# Fitting an antibody around a tryptophan on ClpS

A tryptophan on a surface loop offers its broad ring to both chains of an antibody Fv. It belongs to our target, the ATP-dependent Clp protease adapter protein ClpS from Actinomycetes. All structures here are computed, and each substitution's effect is inferred from the predicted interface, not measured.

Target: MTTPVATEQTQVEPAGAEVGAEDSPWQTVVWNDPVNLMSYVTYVFQKLFGYSRDHATKLMLDVHHKGRATVSSGSREKVEADVTRLHAAGLWATMEKA

Starting antibody: VH: DVQLQESGPSLVKPSQTLSLTCSVTGDTSKVNYISWIRKFPGNRLEYMGYVESSGSTNYNPSLKSRISITRDTSKNQYYLDLNSVTTEDTATYYCANHTPPYWGQGTLVTVSA VL: DIVLTQSPATLSVTPGNSVSLSCRASQSILTSLHWYQQKSHESPRLLIKYVSNLLSGIPSRFSGSGSGTDFTLSINSVETEDFGMYFCQQWTGSSTTFGGGTKLEIK

Modelled complex:
């Protein structure tokens, strides 16, 4: 992931890569629900994950056009928290091993 | 504004293949994948599997050896094939969109000699 | 395999009274629990997604609570239109199971 998650930005990482894809064994998947306004979904992605408007919009469009999108990744505990927050925001979300 | 309707035979003989069609009408852009669910006599529901618009499938492990779910996006139709049926496959069969769930009205299929 | 156990199997109630329906999961499913209603001769209808989110058009007398393994659907002041079957469902994206159902019937 070339854009770090906000929590990663608050710590100085050692020289070298951000935590790689193999250190992010879980993924958060959001599923299309046309009842939710597109602007609301974009807002939720920005609020929960700290994404730029453009990045959140791209993810929202992937959900809308492709039926689902991976919106975050990380440890099981991080992704469980992400999924729970997405559920509270009224979105359809699941988790899966990467 | 999305409608789903199941069609196919109401009677199938044991050992044959049960084949059903789910037709999607209305705003078909709101359908990304279709599930098949069945309701047995006695009101138990069983998820059977789904197919995405891409053609990717997910099957209930208990049915994996006998089930095939396919689609024809040009016709907005989704298909269920269940091989080697027995009388225990007698059920009402539904197709449904996953999120949000729009369900068809269901079709009763009886498996009997 | 995740098993959902609903209790009671049948619940008899006089309209106007309140009821609670139980769904227990064999392992934690976090908040991935949904509630459906199915009336005679109708298709299932989603009432509540993710424990407590009422779908549009569902009366506010319906509510849900719980997390982890123990979940409850509550109906405050049951109306005659509420009688029928109630199913809980879990969905992980790749796995879906339903509870055995609770029949809500007039006392």
């Amino acid at each position: 992931m070339t854009t770090p998650v906000a929590t990663e930005q608050t710590q100085v990482e050692p020289a070298g890569a951000e935590v790689g894809a193999e250190d992010s064994p879980w993924q958060t998947v959001v599923w299309n629900d046309p009842v939710n306004l597109m602007s609301y979904v974009t807002y939720v992605f920005q609020k929960l994950f700290g994404y730029s408007r453009d990045h959140a919009t791209k993810l929202m469009l992937d959900v809308h056009h492709k039926g689902r999108a991976t919106v975050s990744s990380g440890s099981r505990e991080k992704v469980e928290a992400d999924v729970t927050r997405l559920h509270a925001a009224g979105l359809w979300a699941t988790m899966e091993k990467a | 504004d999305v409608q789903l309707q199941e069609s196919g035979p109401s009677l199938v003989k044991p050992s044959q293949t049960l084949s059903l069609t789910c037709s999607v009408t209305g705003d078909t852009s709101k359908v990304n994948y279709i599930s098949w669910i069945r309701k047995f006599p006695g009101n138990r529901l069983e998820y059977m599997g789904y197919v995405e618009s891409s053609g990717s499938t997910n099957y209930n492990p208990s049915l994996k050896s006998r089930i095939s779910i396919t689609r024809d996006t040009s016709k907005n139709q989704y298909y269920l094939d269940l091989n080697s049926v027995t009388t225990e496959d007698t059920a009402t069969y539904y197709c449904a969109n996953h999120t949000p769930p729009y369900w068809g009205q269901g079709t009763l299929v009886t498996v009997s000699a | 395999d995740i098993v959902l156990t609903q209790s009671p199997a049948t619940l008899s109630v006089t309209p106007g009274n309140s009821v609670s329906l139980s769904c227990r999961a064999s392992q934690s499913i976090l908040t991935s629990l949904h509630w459906y209603q199915q009336k005679s001769h109708e298709s299932p209808r989603l009432l509540i997604k993710y424990v407590s989110n009422l779908l549009s058009g569902i009366p506010s007398r319906f509510s849900g609570s719980g997390s982890g393994t123990d979940f409850t659907l509550s109906i405050n002041s049951v109306e005659t239109e509420d009688f029928g079957m109630y199913f809980c469902q879990q969905w992980t994206g790749s796995s879906t199971t339903f509870g055995g159902g609770t029949k809500l019937e007039i006392k």

Numbering runs sequentially along each chain. Antibody residues are labelled heavy or light, and all others belong to ClpS, including that tryptophan, W92.

## H87 and the surroundings of W92

Round 1. Light T31 hydrogen-bonds to H87, which light S32 only grazes. What does light T31->L/light S32->H do?

Result: The modelled interaction gets much weaker, and the antibody cannot be placed reliably. Losing the hydroxyl or crowding the helix could be responsible.

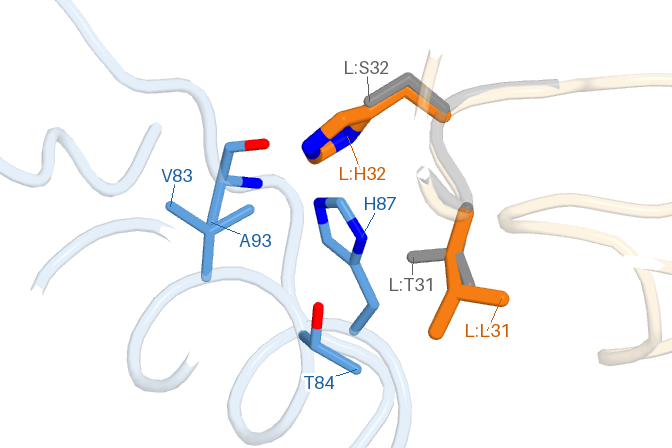
Light T31->L/light S32->H is laid onto the earlier pose near V83, T84, H87 and A93, with old side chains gray, new ones orange and target residues blue. Each close-up shows one of several predicted models, with close polar atoms joined by dashes; the text goes by what most predictions agree on, which may be fewer bonds.

Round 2. Heavy P101 rests on W92. So does framework residue light K49, which also forms a salt bridge with D33 and a hydrogen bond to the G90 backbone. How does heavy P101->I/light K49->R fare?

Result: The pair is predicted to be harmful. Arginine keeps the polar links, but both positions leave W92, the isoleucine moving to P34. Poorer coverage of the tryptophan is a likely cost.

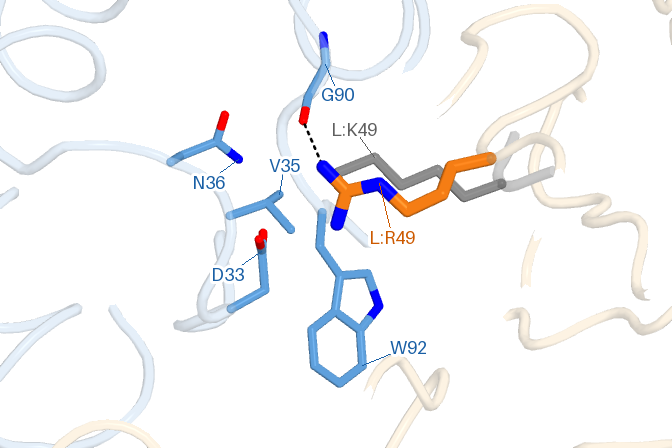
Light K49->R is shown beside D33, G90 and W92.

Round 3. Heavy T99, in CDR-H3, touches W92 and hydrogen-bonds to the backbone of target N32. What happens when heavy T99->S removes a methyl group?

Result: A weaker binder is expected. Serine bonds to D33 instead, and the pose shifts. Threonine's branch may hold its hydroxyl toward the target backbone.

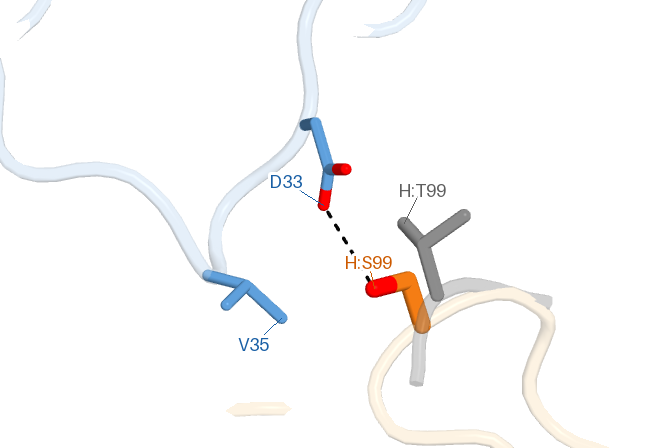
Heavy T99->S appears near D33 and V35, with the old antibody laid onto the new pose.

Round 4. What about heavy T99->M/light T31->Y, which enlarges the threonines bonded to target N32 and H87?

Result: The modelled interaction weakens. Methionine reaches W92 without the backbone bond, and the new tyrosine finds no lasting partner. Both sites seem suited to compact polar groups.

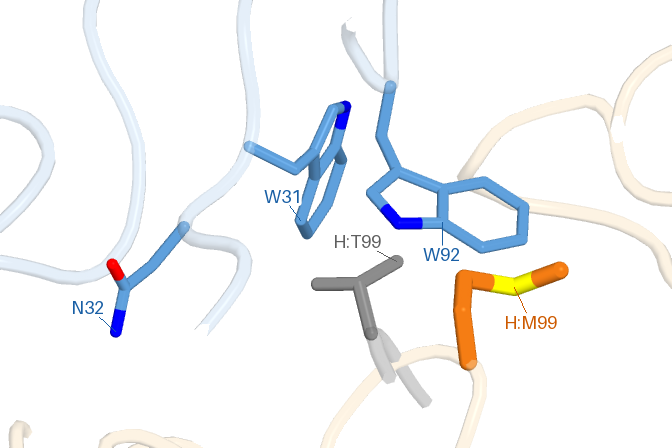
Heavy T99->M is drawn with target W31, N32 and W92.

## The M95 strand and the W92 loop

Round 5. Heavy S53 has no stable contact, while light T92, in CDR-L3, brushes T94 and M95. What comes of heavy S53->Y/light T92->L?

Result: This is predicted to be helpful and becomes the best design so far. Leucine lies against M95, and their backbones hydrogen-bond. The new tyrosine stays unengaged, though heavy Y33 gains G67 and heavy Y50 gains W31. Nonpolar contact with methionine plausibly helps, but neither substitution is tested alone.

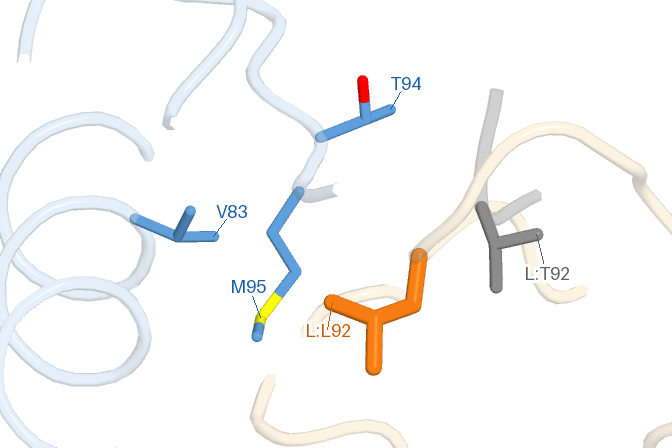
Light T92->L is shown with V83, T94 and M95.

Round 6. Heavy P101 sets its ring against W92. How does the similarly sized heavy P101->V compare?

Result: It is expected to be a weaker binder. Valine makes no consistent contact, and light W91 loses W31. Proline's rigidity may shape CDR-H3 for this surface.

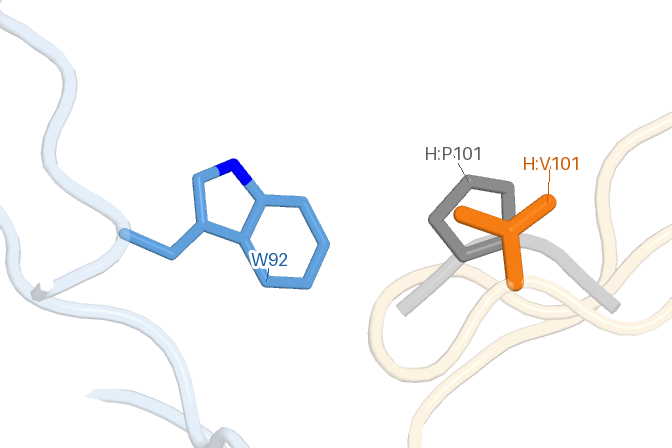
Heavy P101->V appears beside W92.

Round 7. Heavy T28 has no regular target partner, and light L92 holds M95. What follows from heavy T28->S/light L92->T?

Result: The change is predicted to be harmful. The restored threonine only skims T94 and M95, without the backbone bond, supporting the idea that a larger hydrophobic residue settles against this strand.

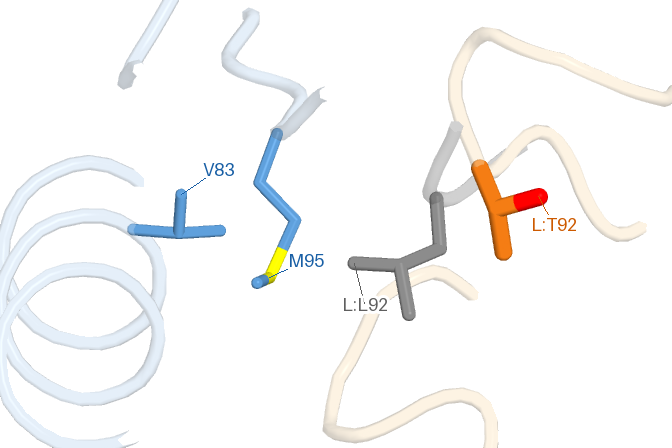
Light L92->T is drawn with V83 and M95.

Round 8. Light N53 grazes H87, and light G93 grazes T94 and M95. Does light N53->Y/light G93->D matter?

Result: It is predicted to be harmless, with no gain, and is not kept. Tyrosine reaches G90, while aspartate remains at the fringe. These edge positions appear tolerant.

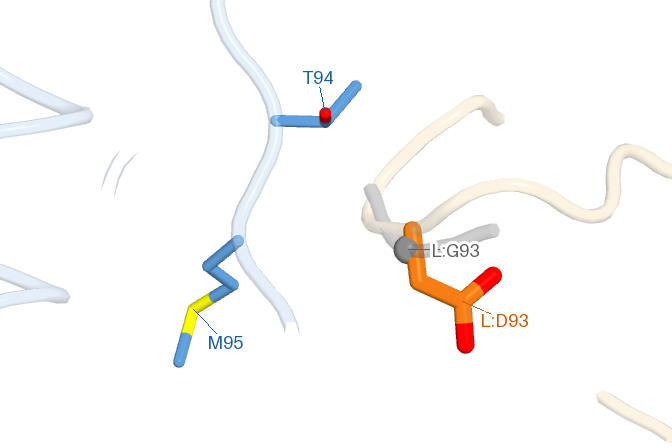
Light G93->D is shown near T94 and M95.

Round 9. Heavy V31 lacks a stable contact, heavy Y33 touches W31 and G67 and bonds to the G67 backbone, and light L92 meets M95. What does heavy V31->S/heavy Y33->S/light L92->I bring?

Result: The modelled interaction gets stronger, and all three are carried forward. Neither serine engages ClpS, isoleucine preserves the M95 contacts, and heavy Y53 now reaches K66. Removing a bulky ring might let the loops resettle, but the contacts do not clearly explain the gain.

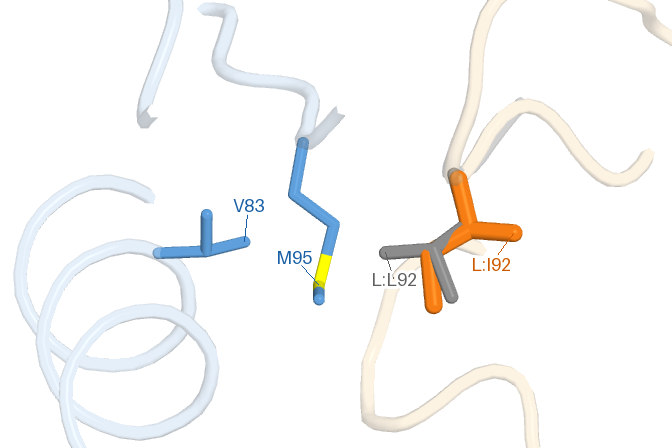
Light L92->I appears with V83 and M95.

## K66, E80 and the D33 loop

Round 10. Heavy Y53 leans on K66. What if heavy Y53->K puts a positive charge there?

Result: The modelled interaction is about the same, so tyrosine stays. Lysine finds no partner, and heavy N32 loses its hydrogen bond to target N32. Both lost contacts seem dispensable.

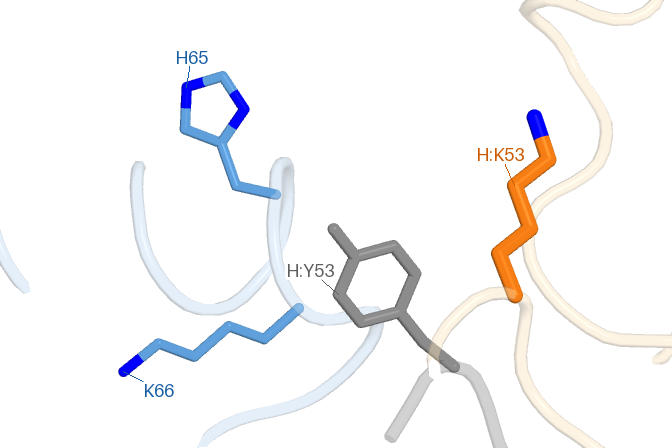
Heavy Y53->K is drawn near H65 and K66.

Round 11. Light L30 sits against E80 on a target helix. How does light L30->F do?

Result: A much weaker binder is expected. Phenylalanine still touches E80, so the contacts offer no explanation. Its flat ring may fit less well than leucine's branched chain.

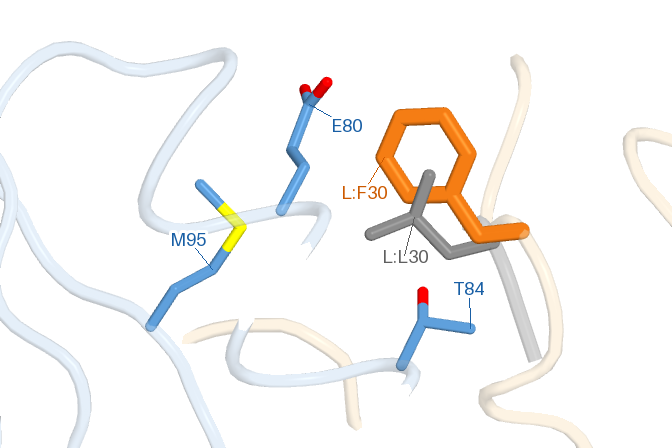
Light L30->F is shown with E80, T84 and M95.

Round 12. Heavy P100 nestles among D33, P34 and W92. What is the effect of heavy P100->K?

Result: It is predicted to be very harmful. Lysine retains only P34 and forms no salt bridge with D33. CDR-H1 contacts rearrange, with heavy S31 gaining hydrogen bonds as heavy K30 and heavy N32 let go. The spot probably suits a compact ring better than a long, charged chain.

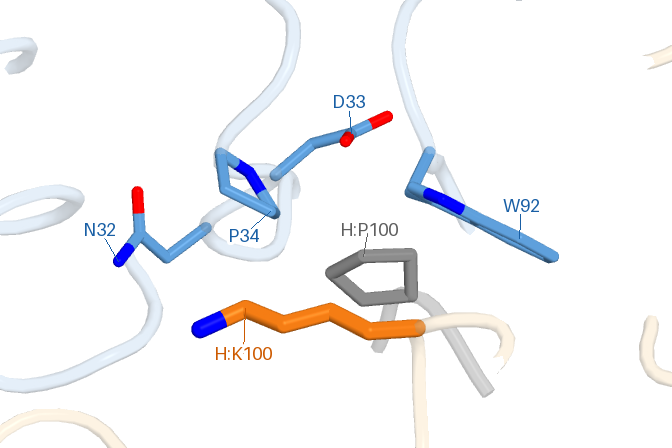
Heavy P100->K appears among target N32, D33, P34 and W92.

Round 13. Heavy S33 has no lasting contact, heavy Y53 meets K66, and light S32 brushes H87. Where does heavy S33->N/heavy Y53->S/light S32->Q lead?

Result: The modelled interaction becomes far weaker, with no dependable pose. Round 1 also enlarges light S32, hinting at limited room there, though neither round isolates it.

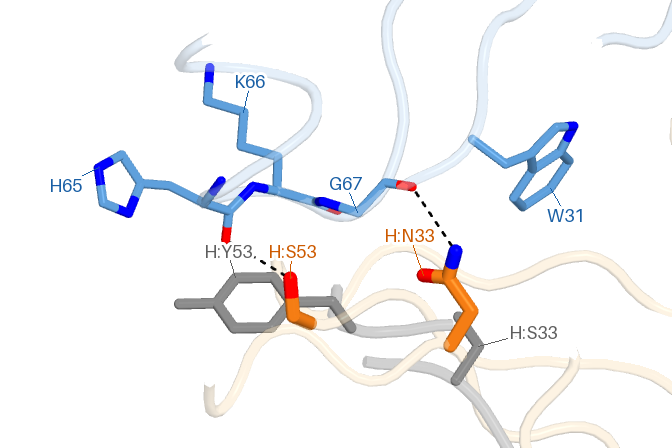
Heavy S33->N/heavy Y53->S is drawn with W31, H65, K66 and G67.

Round 14. Heavy P101 and light K49 both touch W92, and the lysine also links to D33 and the G90 backbone. What about heavy P101->A/light K49->H?

Result: This variant is expected to bind more weakly. Histidine contacts G90 and W92 without the polar links, while alanine leaves W92 and just skims P34. Either loss could account for it.

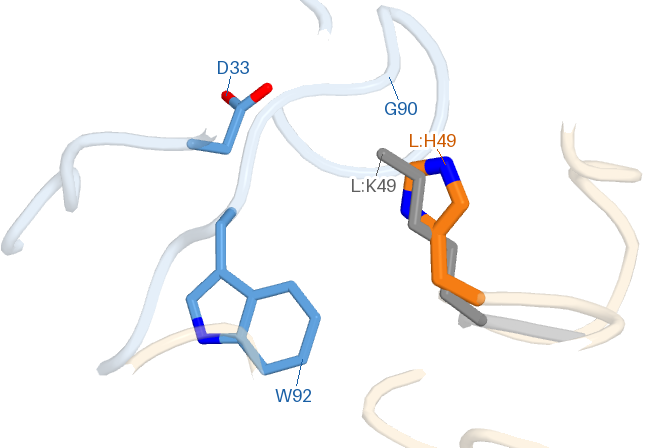
Light K49->H is shown beside D33, G90 and W92.

Round 15. Heavy Y53 contacts K66, and light L30 contacts E80. What happens when heavy Y53->T/light L30->G shrinks both?

Result: The pair is predicted to be strongly harmful. Threonine hardly reaches K66, glycine leaves E80, and heavy N32 loses its hydrogen bond. Since round 10 tolerates similar heavy-chain losses, the missing leucine is the likelier cause.

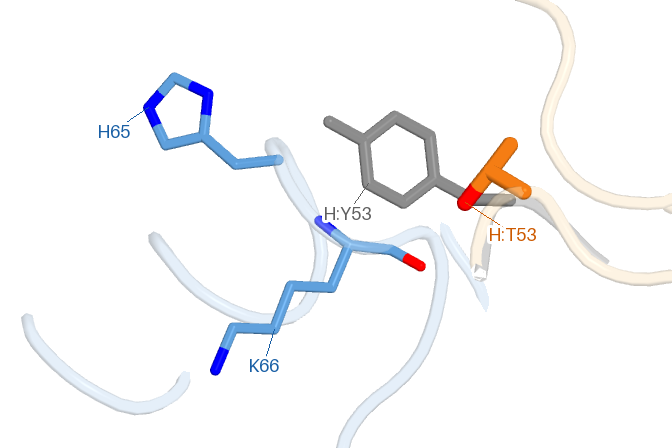
Heavy Y53->T appears near H65 and K66.

## Between H87 and A93

Round 16. Light Y50, in CDR-L2, lies against H87 and W92 and hydrogen-bonds to the A93 backbone. How does light Y50->N fare?

Result: A stronger binder is expected, and the substitution is kept. Asparagine still touches H87 and bonds to the L91 backbone. Light T31 and light N53 gain hydrogen bonds with H87, although heavy P100 leaves D33. The smaller side chain may let the light chain settle closer to the helix.

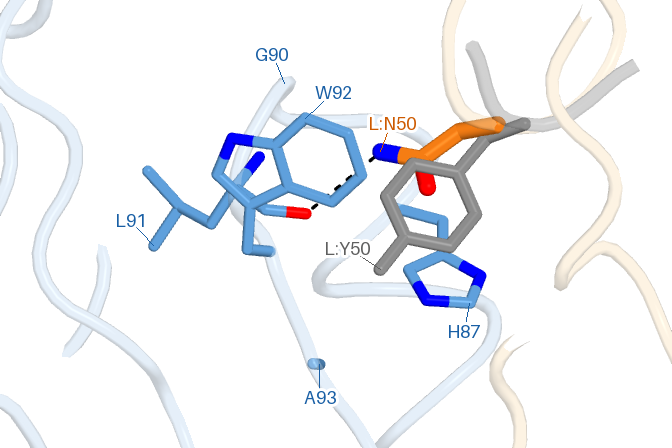
Light Y50->N is drawn with H87, G90, L91, W92 and A93.

## The whole interface

The best design overall comes from round 16 and carries heavy V31->S/heavy Y33->S/heavy S53->Y/light Y50->N/light T92->I. Its modelled interaction is much stronger than the starting antibody's, and its interface is predicted with confidence.

Final antibody: VH: DVQLQESGPSLVKPSQTLSLTCSVTGDTSKSNSISWIRKFPGNRLEYMGYVEYSGSTNYNPSLKSRISITRDTSKNQYYLDLNSVTTEDTATYYCANHTPPYWGQGTLVTVSA VL: DIVLTQSPATLSVTPGNSVSLSCRASQSILTSLHWYQQKSHESPRLLIKNVSNLLSGIPSRFSGSGSGTDFTLSINSVETEDFGMYFCQQWIGSSTTFGGGTKLEIK

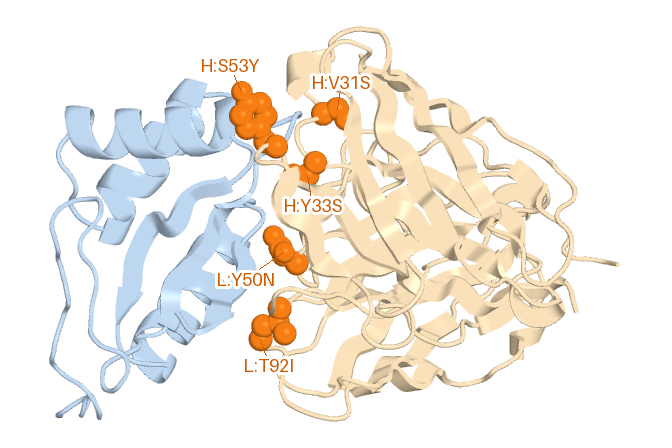
The final complex shows ClpS in pale blue and the antibody in pale orange, with side chains that differ from the start as orange spheres.

The predictions favor surrounding W92 with close-fitting side chains, including light H34, light L46 and light W91, while hydrogen-bonding to the nearby target backbone. They favor threonine at heavy 99, prolines at heavy 100 and 101, and probably lysine at light 49, facing D33. Near H87 they prefer small polar residues: asparagine at light 50 and, on evidence from combined substitutions, threonine and serine at light 31 and 32.

Branched hydrophobic residues appear to suit the flank, with leucine at light 30 against E80 and leucine or isoleucine at light 92 against M95. Heavy 53, light 53 and light 93 allow some variety. The predictions argue against replacing the CDR-H3 prolines, adding bulk at light 31 and 32, or trading light L30 for an aromatic ring or glycine.